# Mutating an antibody Fv against a FAM102A-like protein

The target was a FAM102A-like protein from Bilateria, possibly a single domain of it.

Target sequence: MKKKRFKFQVNFSLEELSSVPFVNGIIFSKVRLLDGGGFSDISTREEVNNHRVKWNTKFCFHCKMSANASTGILDPCMCRVSVRK

Starting antibody: VH: EVQLQESGPSLVKPSQTLSLTCSVTGDSDDVLEISWIRKFPGNKLEYMGYIDTKGDTEYHPSLKSRISITRDTSKNQYYLQLNSVTTEDTATYYCARRGLDYWGQGTSVTVSS VL: DIVLTQSPATLSVTPGDSVSLSCRASQSVGRFLHWYQQKSHESPRLLIKYASRLESGIPSRFSGSGSGTDFTLSINSVETEDFGMYFCQQQYLEISTFGGGTKLEIK

Modelled complex:
Amino acid sequence: MKKKRFKFQVNFSLEELSSVPFVNGIIFSKVRLLDGGGFSDISTREEVNNHRVKWNTKFCFHCKMSANASTGILDPCMCRVSVRK
Amino acid sequence: EVQLQESGPSLVKPSQTLSLTCSVTGDSDDVLEISWIRKFPGNKLEYMGYIDTKGDTEYHPSLKSRISITRDTSKNQYYLQLNSVTTEDTATYYCARRGLDYWGQGTSVTVSS
Amino acid sequence: DIVLTQSPATLSVTPGDSVSLSCRASQSVGRFLHWYQQKSHESPRLLIKYASRLESGIPSRFSGSGSGTDFTLSINSVETEDFGMYFCQQQYLEISTFGGGTKLEIK
Repeated sequence: MKKKRFKFQVNFSLEELSSVPFVNGIIFSKVRLLDGGGFSDISTREEVNNHRVKWNTKFCFHCKMSANASTGILDPCMCRVSVRK
Repeated sequence: EVQLQESGPSLVKPSQTLSLTCSVTGDSDDVLEISWIRKFPGNKLEYMGYIDTKGDTEYHPSLKSRISITRDTSKNQYYLQLNSVTTEDTATYYCARRGLDYWGQGTSVTVSS
Repeated sequence: DIVLTQSPATLSVTPGDSVSLSCRASQSVGRFLHWYQQKSHESPRLLIKYASRLESGIPSRFSGSGSGTDFTLSINSVETEDFGMYFCQQQYLEISTFGGGTKLEIK
């Protein structure tokens, strides 16, 4: 049984972070694909307001994923979102 | 089929700068994210840092003051620079693709007078 | 800093034995724990990603288990080609760390 590779276009929206443990500051997020490609990018830098940060940042990238040809089940693909100051 | 190959000097004197190159060959659809890892005598591995597809870097905190990872995408080459080396930097140096599923063959570097 | 402690440091076995190698993390890494094999004069080879996902081309006698802080690599019926070093790696943080390794050697 042979695995097949497929190329997907991923549209990823990073909208907001809630329950931020501080009341002010400027923060951003780094989005990094850990499997299936080398995508990495950052969100806008936005101010904390009422323990929330709204980025509303969209990312578009490709991800190569393998699947069992007979079941169609995709291997997991991991993406990391890091919140930074 | 991506292939990685490290190159550079096998002997460096203390206080000098170690400079290594990772050459990437074979078919690749993507700009790579490249990590540098070293293996000390005694089989201890240390993750040194990476350069991502946008050219941004992250370094091991113990190396941050003297390490630099750069690239030349037109040559498909990635570079490691380690300043002010001591004998404790003697190791086999590897480059690897993020996810560490493809590694170069490694290059042995001795730091000695 | 996440410290990974591998035990035992050395494991001497006869081909055909089944073995388990331990990796313990100083804090939870979820399932972001990978296993590598390194034979003499070779580069590390990825065996298992995310604690239990066997990489393509790796023999099914290899398996991984665990999450959080305690992880195990199991080899069912060791073959002569399996002798070498085994390392765990956490990918929970941006800067990864490796365990100190377990040497699997012939008795």

The site combined strands carrying basic residues (K30, R32, R80, R84) with loops that included D35, a glycine-rich stretch, D75 and P76. Numbering runs sequentially along each chain, and antibody residues are marked VH or VL. All structures and binding effects here were computed, and would need confirming by experiment. Each variant was compared with the parent sequence, the best design up to that point.

## 1. VH 50 and VL 94

Y to D at VH position 50, with E to W at VL position 94, scored below the parent sequence. VH Y50 had rested against target R32, while VL E94 formed salt bridges with R32, R80 and R84. The variant could not be placed reliably. Removing a carboxylate from that basic cluster was a plausible cause, though the mutations were not tested separately.

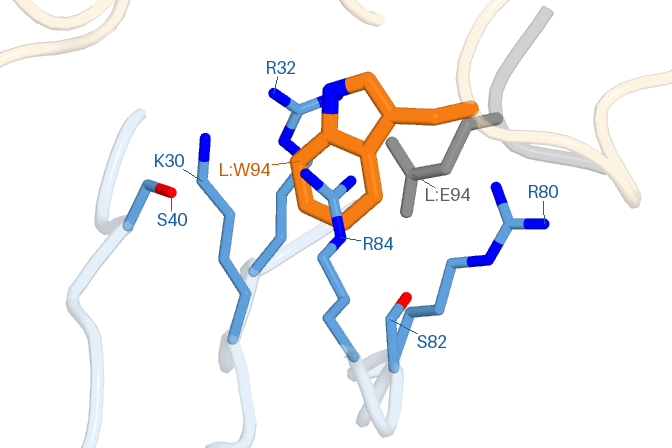
E to W at VL position 94 near target R32, R80 and R84, with the old side chain gray, the new one orange and target residues blue. These views use one predicted model apiece and draw its polar contacts as dashes; only those that persist from model to model count as bonds in the text.

## 2. VL 53 and 54

R to V at VL position 53 and L to F at VL position 54 were predicted to be advantageous. The arginine had hydrogen-bonded to the target's P76 backbone, whereas valine nestled against D75 and P76. The leucine had made no consistent contact, but phenylalanine lay against M1 and K3 and formed a backbone hydrogen bond to K3. This wider contact surface probably helped, and both mutations were kept.

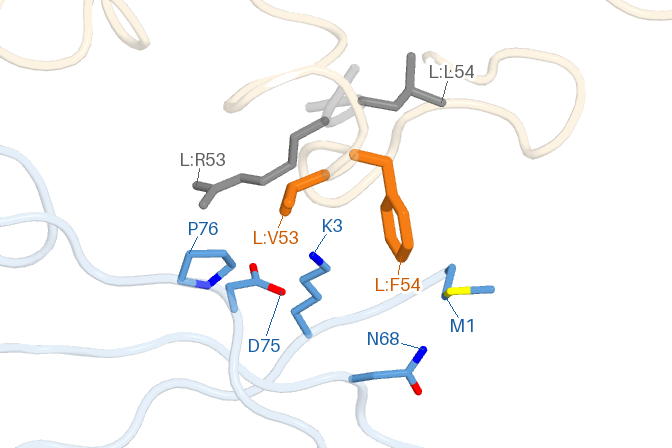
R to V at VL position 53 and L to F at VL position 54, with target M1, K3, D75 and P76.

## 3. VH 33 and 98, VL 54

With E to R at VH position 33, R to I at VH position 98 and F to S at VL position 54, predicted affinity fell sharply. No dependable model of the complex emerged. VH E33 had paired with target R32, so arginine there probably introduced repulsion. The variant also gave up the arginine that touched L34 and G37 and the ring that covered M1 and K3.

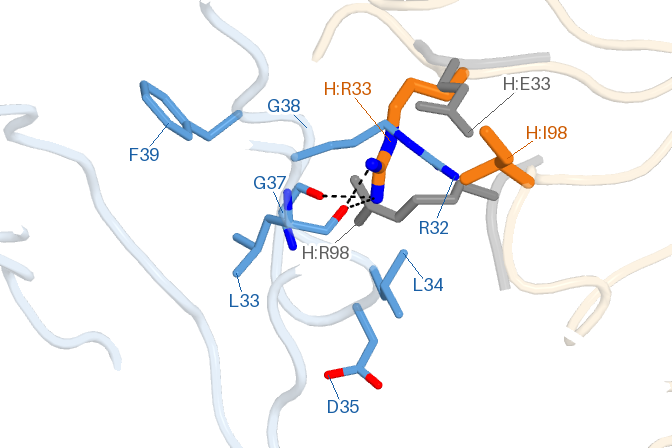
E to R at VH position 33 and R to I at VH position 98, with target R32, L34 and G37.

## 4. VH 58 and VL 93

E to F at VH position 58 and L to I at VL position 93 came out behind in the prediction. Phenylalanine lost the glutamate's salt bridge to target R84 and found no lasting replacement. Isoleucine only grazed R80, to which the leucine's backbone had hydrogen-bonded. Either loss could have mattered.

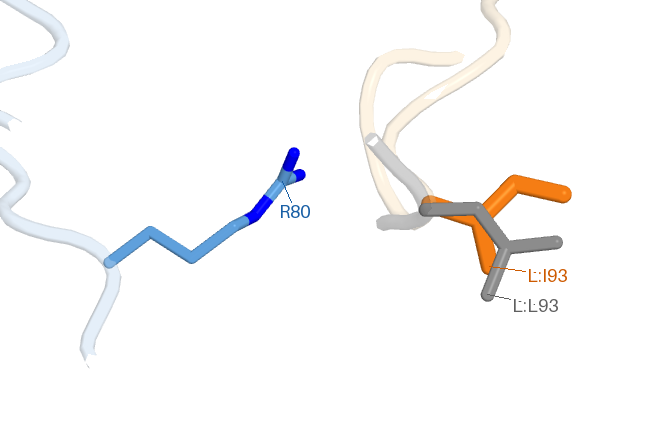
L to I at VL position 93, beside target R80.

## 5. VL 50 and 53

Y to F at VL position 50, alongside V to I at VL position 53, was expected to reduce affinity. Phenylalanine still lay against target D35 and M78 but lacked the hydroxyl to hydrogen-bond with D35. Isoleucine touched D75 and P76 as valine had, leaving the missing hydrogen bond as the likelier explanation.

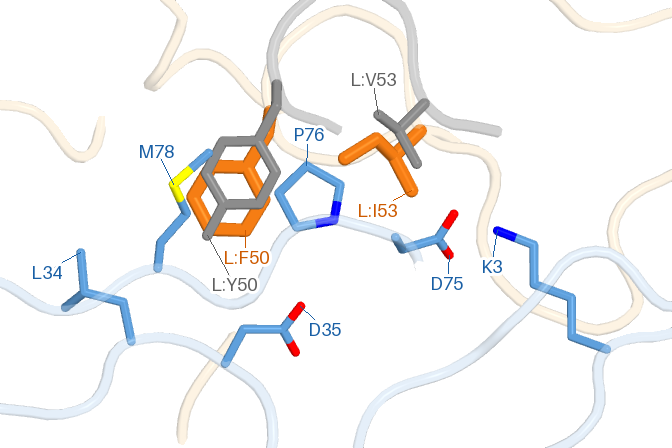
Y to F at VL position 50 and V to I at VL position 53, with target D35, D75, P76 and M78.

## 6. VL 50, 53 and 94

Y to F at VL position 50, V to S at VL position 53 and E to A at VL position 94 were predicted to be severely damaging. The binding arrangement became uncertain. The variant had shed the hydroxyl facing target D35, nonpolar surface facing P76 and the charge facing R32, R80 and R84, and these losses may have compounded.

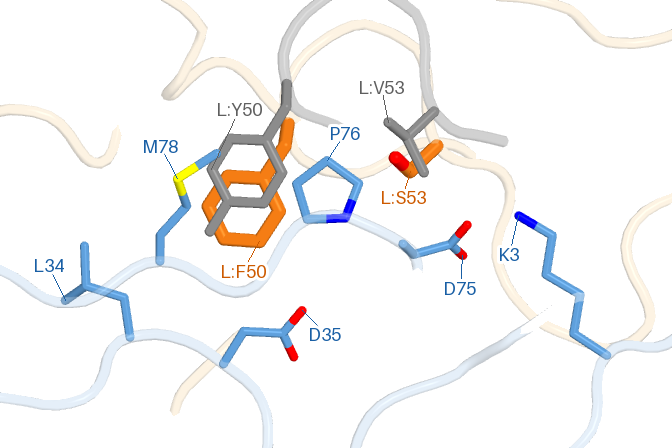
Y to F at VL position 50 and V to S at VL position 53, with target D35, D75, P76 and M78.

## 7. VH 98 and VL 94

R to L at VH position 98 with E to D at VL position 94 was predicted to be tolerated, scoring about level. Leucine still touched target L34 but lost the arginine's hydrogen bonds to the L34 and G37 backbones. Aspartate preserved the salt bridges to R32, R80 and R84, suggesting that charge mattered more than length there. Neither mutation was kept.

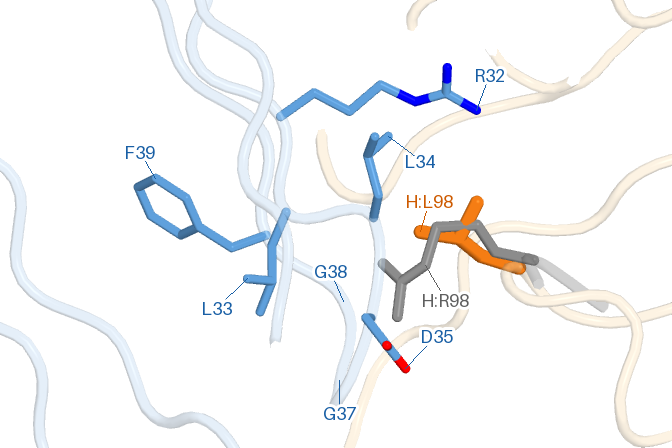
R to L at VH position 98, with target L34 and G37.

## 8. VH 54 and VL 91

Predicted affinity rose with K to L at VH position 54 and Q to R at VL position 91. Leucine traded the lysine's salt bridge to target D41 for close packing against both S40 and D41, and nearby VH D56 gained a salt bridge to K30. Removing a positive charge near K30 may have helped. Arginine retained the glutamine's backbone hydrogen bond to R80. Both mutations entered the parent sequence.

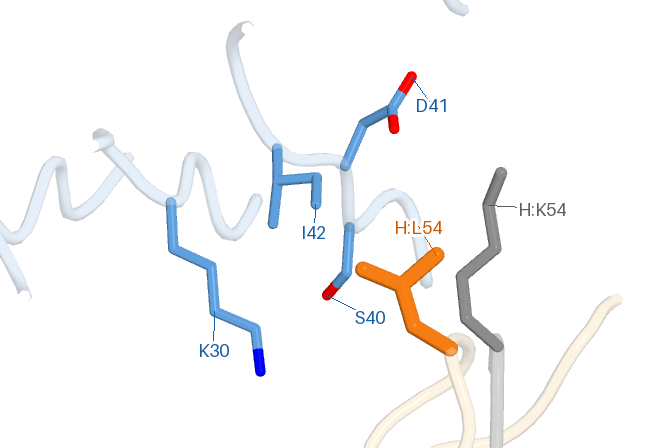
K to L at VH position 54, with target K30, S40 and D41.

## 9. VH 54 and VL 53

L to H at VH position 54 and V to H at VL position 53 scored far below the parent sequence. The VH histidine added a hydrogen bond to the target's S40 backbone but lost contact with D41. The VL histidine touched P76 but no longer D75. Polar rings apparently fitted less well than the aliphatic side chains, although these modest changes hardly explained so large a drop.

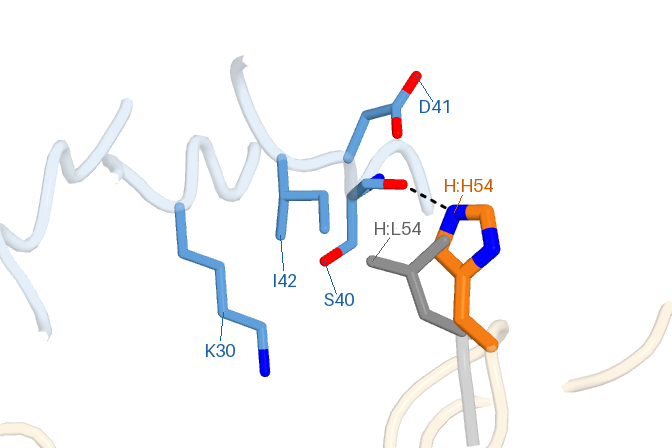
L to H at VH position 54, with target S40 and D41.

## 10. VH 58 and VL 32

E to W at VH position 58, paired with F to W at VL position 32, was predicted to be damaging. The VH tryptophan lost the salt bridge to target R84 and did not settle against the target. The VL tryptophan kept the phenylalanine's contact with M78 and also reached L34, evidently without rescuing the pair.

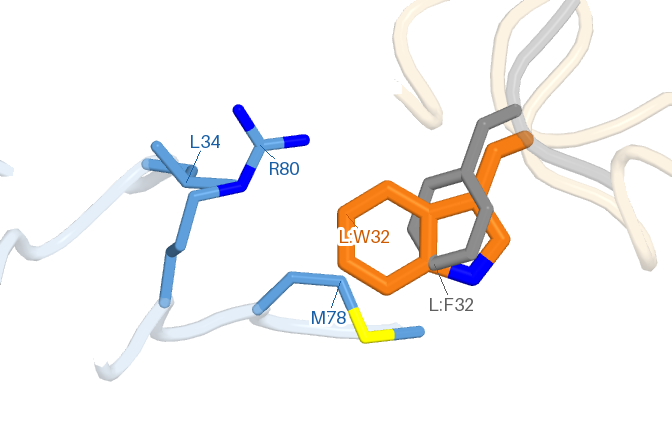
F to W at VL position 32, with target L34 and M78.

## 11. VH 50 and 54, VL 91

Y to D at VH position 50, L to T at VH position 54 and R to D at VL position 91 lowered predicted affinity. VH D50 replaced the tyrosine's packing and hydrogen bond to target R32 with a salt bridge. Threonine touched S40 but no longer D41, and VL D91 kept the backbone hydrogen bond to R80. The added charge pairing did not appear to make up for the lost packing.

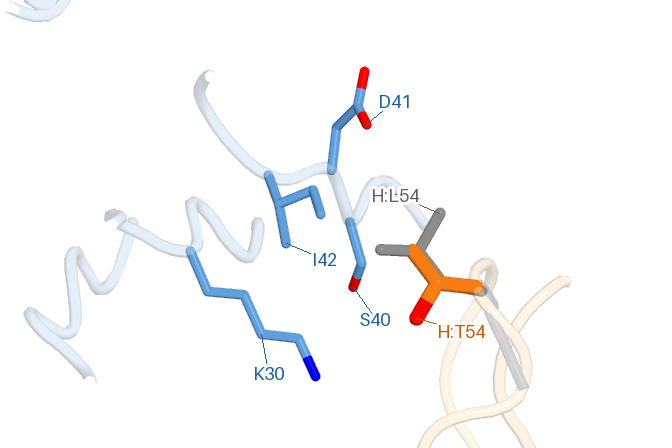
L to T at VH position 54, with target S40 and D41.

## 12. VL 32 and 94

F to W at VL position 32 and E to Y at VL position 94 fell behind in the prediction. Tryptophan again added contact with target L34. Tyrosine lay against R80 and hydrogen-bonded to S82, but could not reproduce the glutamate's salt bridges. That fitted a preference for an acid here, though the tryptophan may also have contributed.

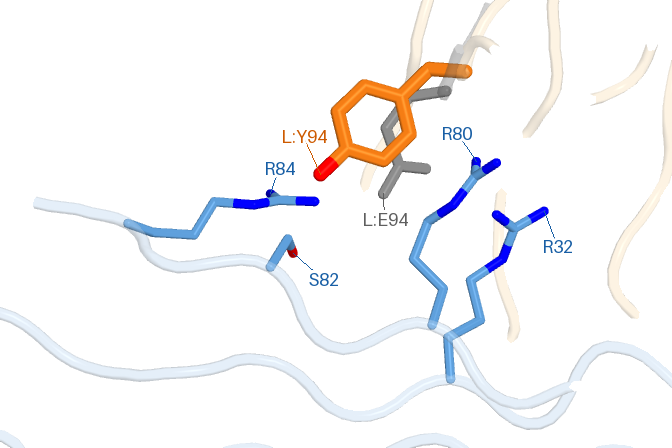
E to Y at VL position 94, with target R32, R80, S82 and R84.

## 13. VH 54 and 58

L to K at VH position 54 with E to Y at VH position 58 was expected to reduce affinity greatly. Lysine recovered its salt bridge to target D41 but gave up packing there, and VH D56 lost its pairing with K30. Tyrosine hydrogen-bonded to K30 instead of bridging to R84. Both mutations made this loop less negative, which probably suited the basic strands poorly.

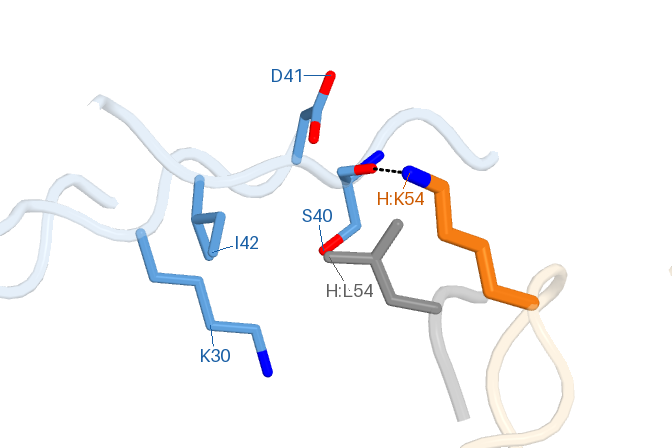
L to K at VH position 54, with target K30, S40 and D41.

## 14. VH 98 and 99

R to S at VH position 98 and G to S at VH position 99 scored above the parent sequence. The arginine had touched target L33, L34 and G38, hydrogen-bonding to the L33 backbone; its replacement made no consistent contact. VH S99 just brushed L34 and D35, where glycine had been disengaged. These contacts did not explain the gain, though the loop may have fitted better. Both serines were carried forward.

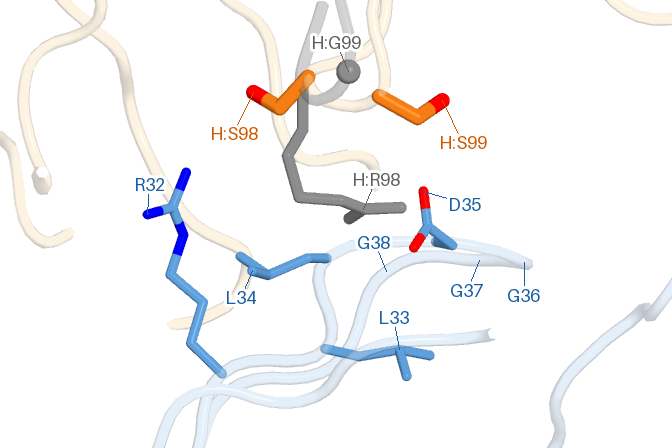
R to S at VH position 98 and G to S at VH position 99, with target L33, L34, D35 and G38.

## 15. VH 54 and VL 50

Predicted affinity fell steeply with L to F at VH position 54 and Y to T at VL position 50. The complex could no longer be modelled with any certainty. Phenylalanine may have been too bulky for the leucine's place against target S40 and D41. Threonine was probably too short to reproduce the tyrosine's hydrogen bond to D35 and its coverage of P76 and M78.

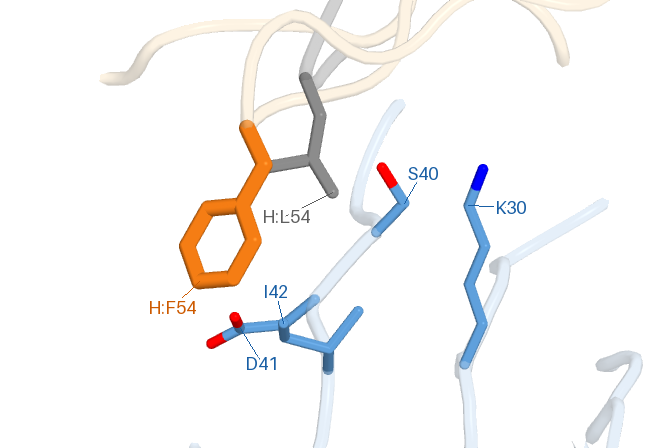
L to F at VH position 54, with target S40 and D41.

## 16. VL 54 and 91

F to L at VL position 54 and R to D at VL position 91 scored below the parent sequence. Leucine kept the backbone hydrogen bond to target K3 but lost M1, as did the backbones of VL G57 and I58. In the current parent sequence, VL R91 formed a salt bridge with D35 and hydrogen-bonded to the L34 backbone. Aspartate retained only the backbone bond to R80. Both losses plausibly contributed.

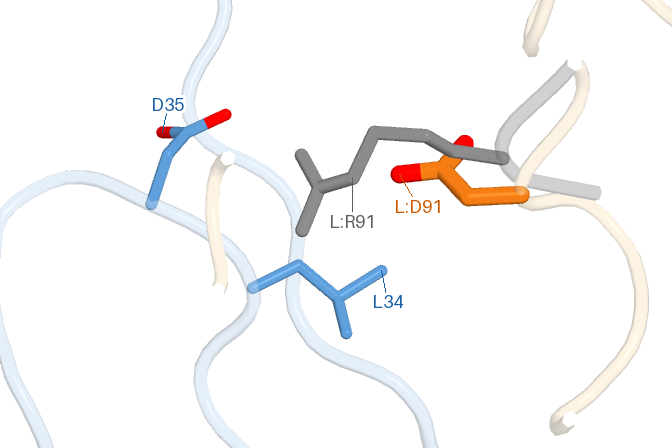
R to D at VL position 91, with target L34 and D35.

## 17. VH 50 and VL 92

Y to W at VH position 50 and Y to K at VL position 92 left predicted affinity about unchanged. Tryptophan still rested against target R32, without the tyrosine's hydrogen bond, suggesting that the aromatic face mattered more. VL position 92 bonded to R80 through its backbone, which lysine did equally. Neither mutation was adopted.

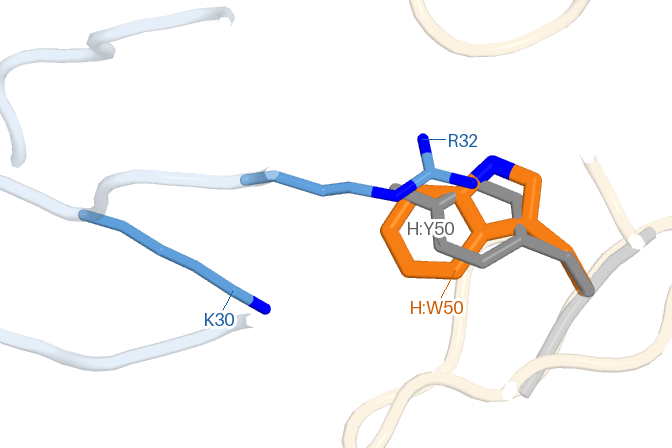
Y to W at VH position 50, with target K30 and R32.

## 18. VH 32, 58 and 100

L to Y at VH position 32, E to D at VH position 58 and L to D at VH position 100 were expected to enhance affinity. Tyrosine reached target G37, which leucine had not. Neither aspartate made lasting contact, but the glutamate had by then only grazed R84, and the leucine at position 100 had been disengaged too. VH S99 gained a backbone hydrogen bond with G36, and VH T53 met F39. A closer fit to this loop may explain the gain, and all three mutations were kept.

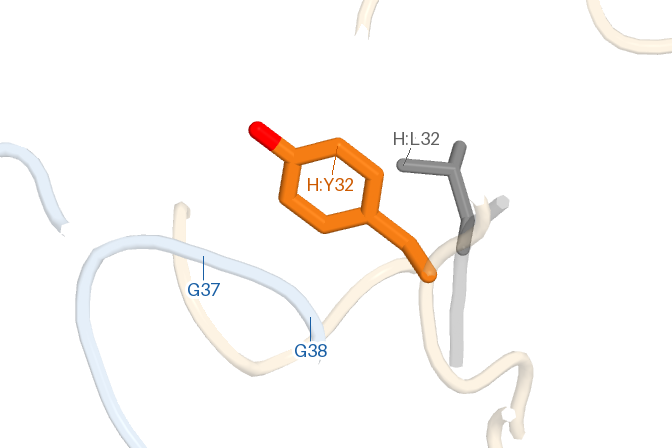
L to Y at VH position 32, with target G37 and G38.

## The resulting design

Variant 18 was the best overall, scoring far above the starting antibody with a confidently predicted interface. It carried the mutations from variants 2, 8, 14 and 18.

Final sequence: VH: EVQLQESGPSLVKPSQTLSLTCSVTGDSDDVYEISWIRKFPGNKLEYMGYIDTLGDTDYHPSLKSRISITRDTSKNQYYLQLNSVTTEDTATYYCARSSDDYWGQGTSVTVSS VL: DIVLTQSPATLSVTPGDSVSLSCRASQSVGRFLHWYQQKSHESPRLLIKYASVFESGIPSRFSGSGSGTDFTLSINSVETEDFGMYFCQQRYLEISTFGGGTKLEIK

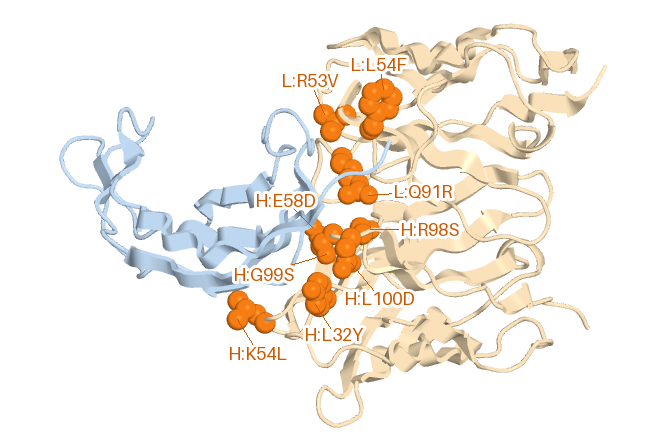
The final complex, with the target pale blue, the antibody pale orange and side chains that differ from the start as orange spheres.

## What the target wants from a binder

Because mutations came in groups, individual preferences remained inferences. The predictions favored acids facing the basic strands: VH E33 at R32, VH D52 and D56 at K30, and glutamate or aspartate at VL 94 among R32, R80 and R84. An aromatic at VH 50 suited R32, while VL 91 to 93 held R80 through their backbones, with arginine favored at VL 91.

Elsewhere the predictions favored a close fit: VH L54 against S40 and D41, VL V53 against D75 and P76, VL F54 against M1, and VL Y50 with its hydroxyl on D35. The glycine-rich loop was best matched by VH Y32 and serines at VH 98 and 99.

The predictions argued against removing the charge at VL 94, reversing it at VH 33, replacing VH L54 or VL Y50, and putting aromatics at VH 58 or tryptophan at VL 32. An extra salt bridge or hydrogen bond was no guarantee of higher predicted affinity when packing was lost to make it.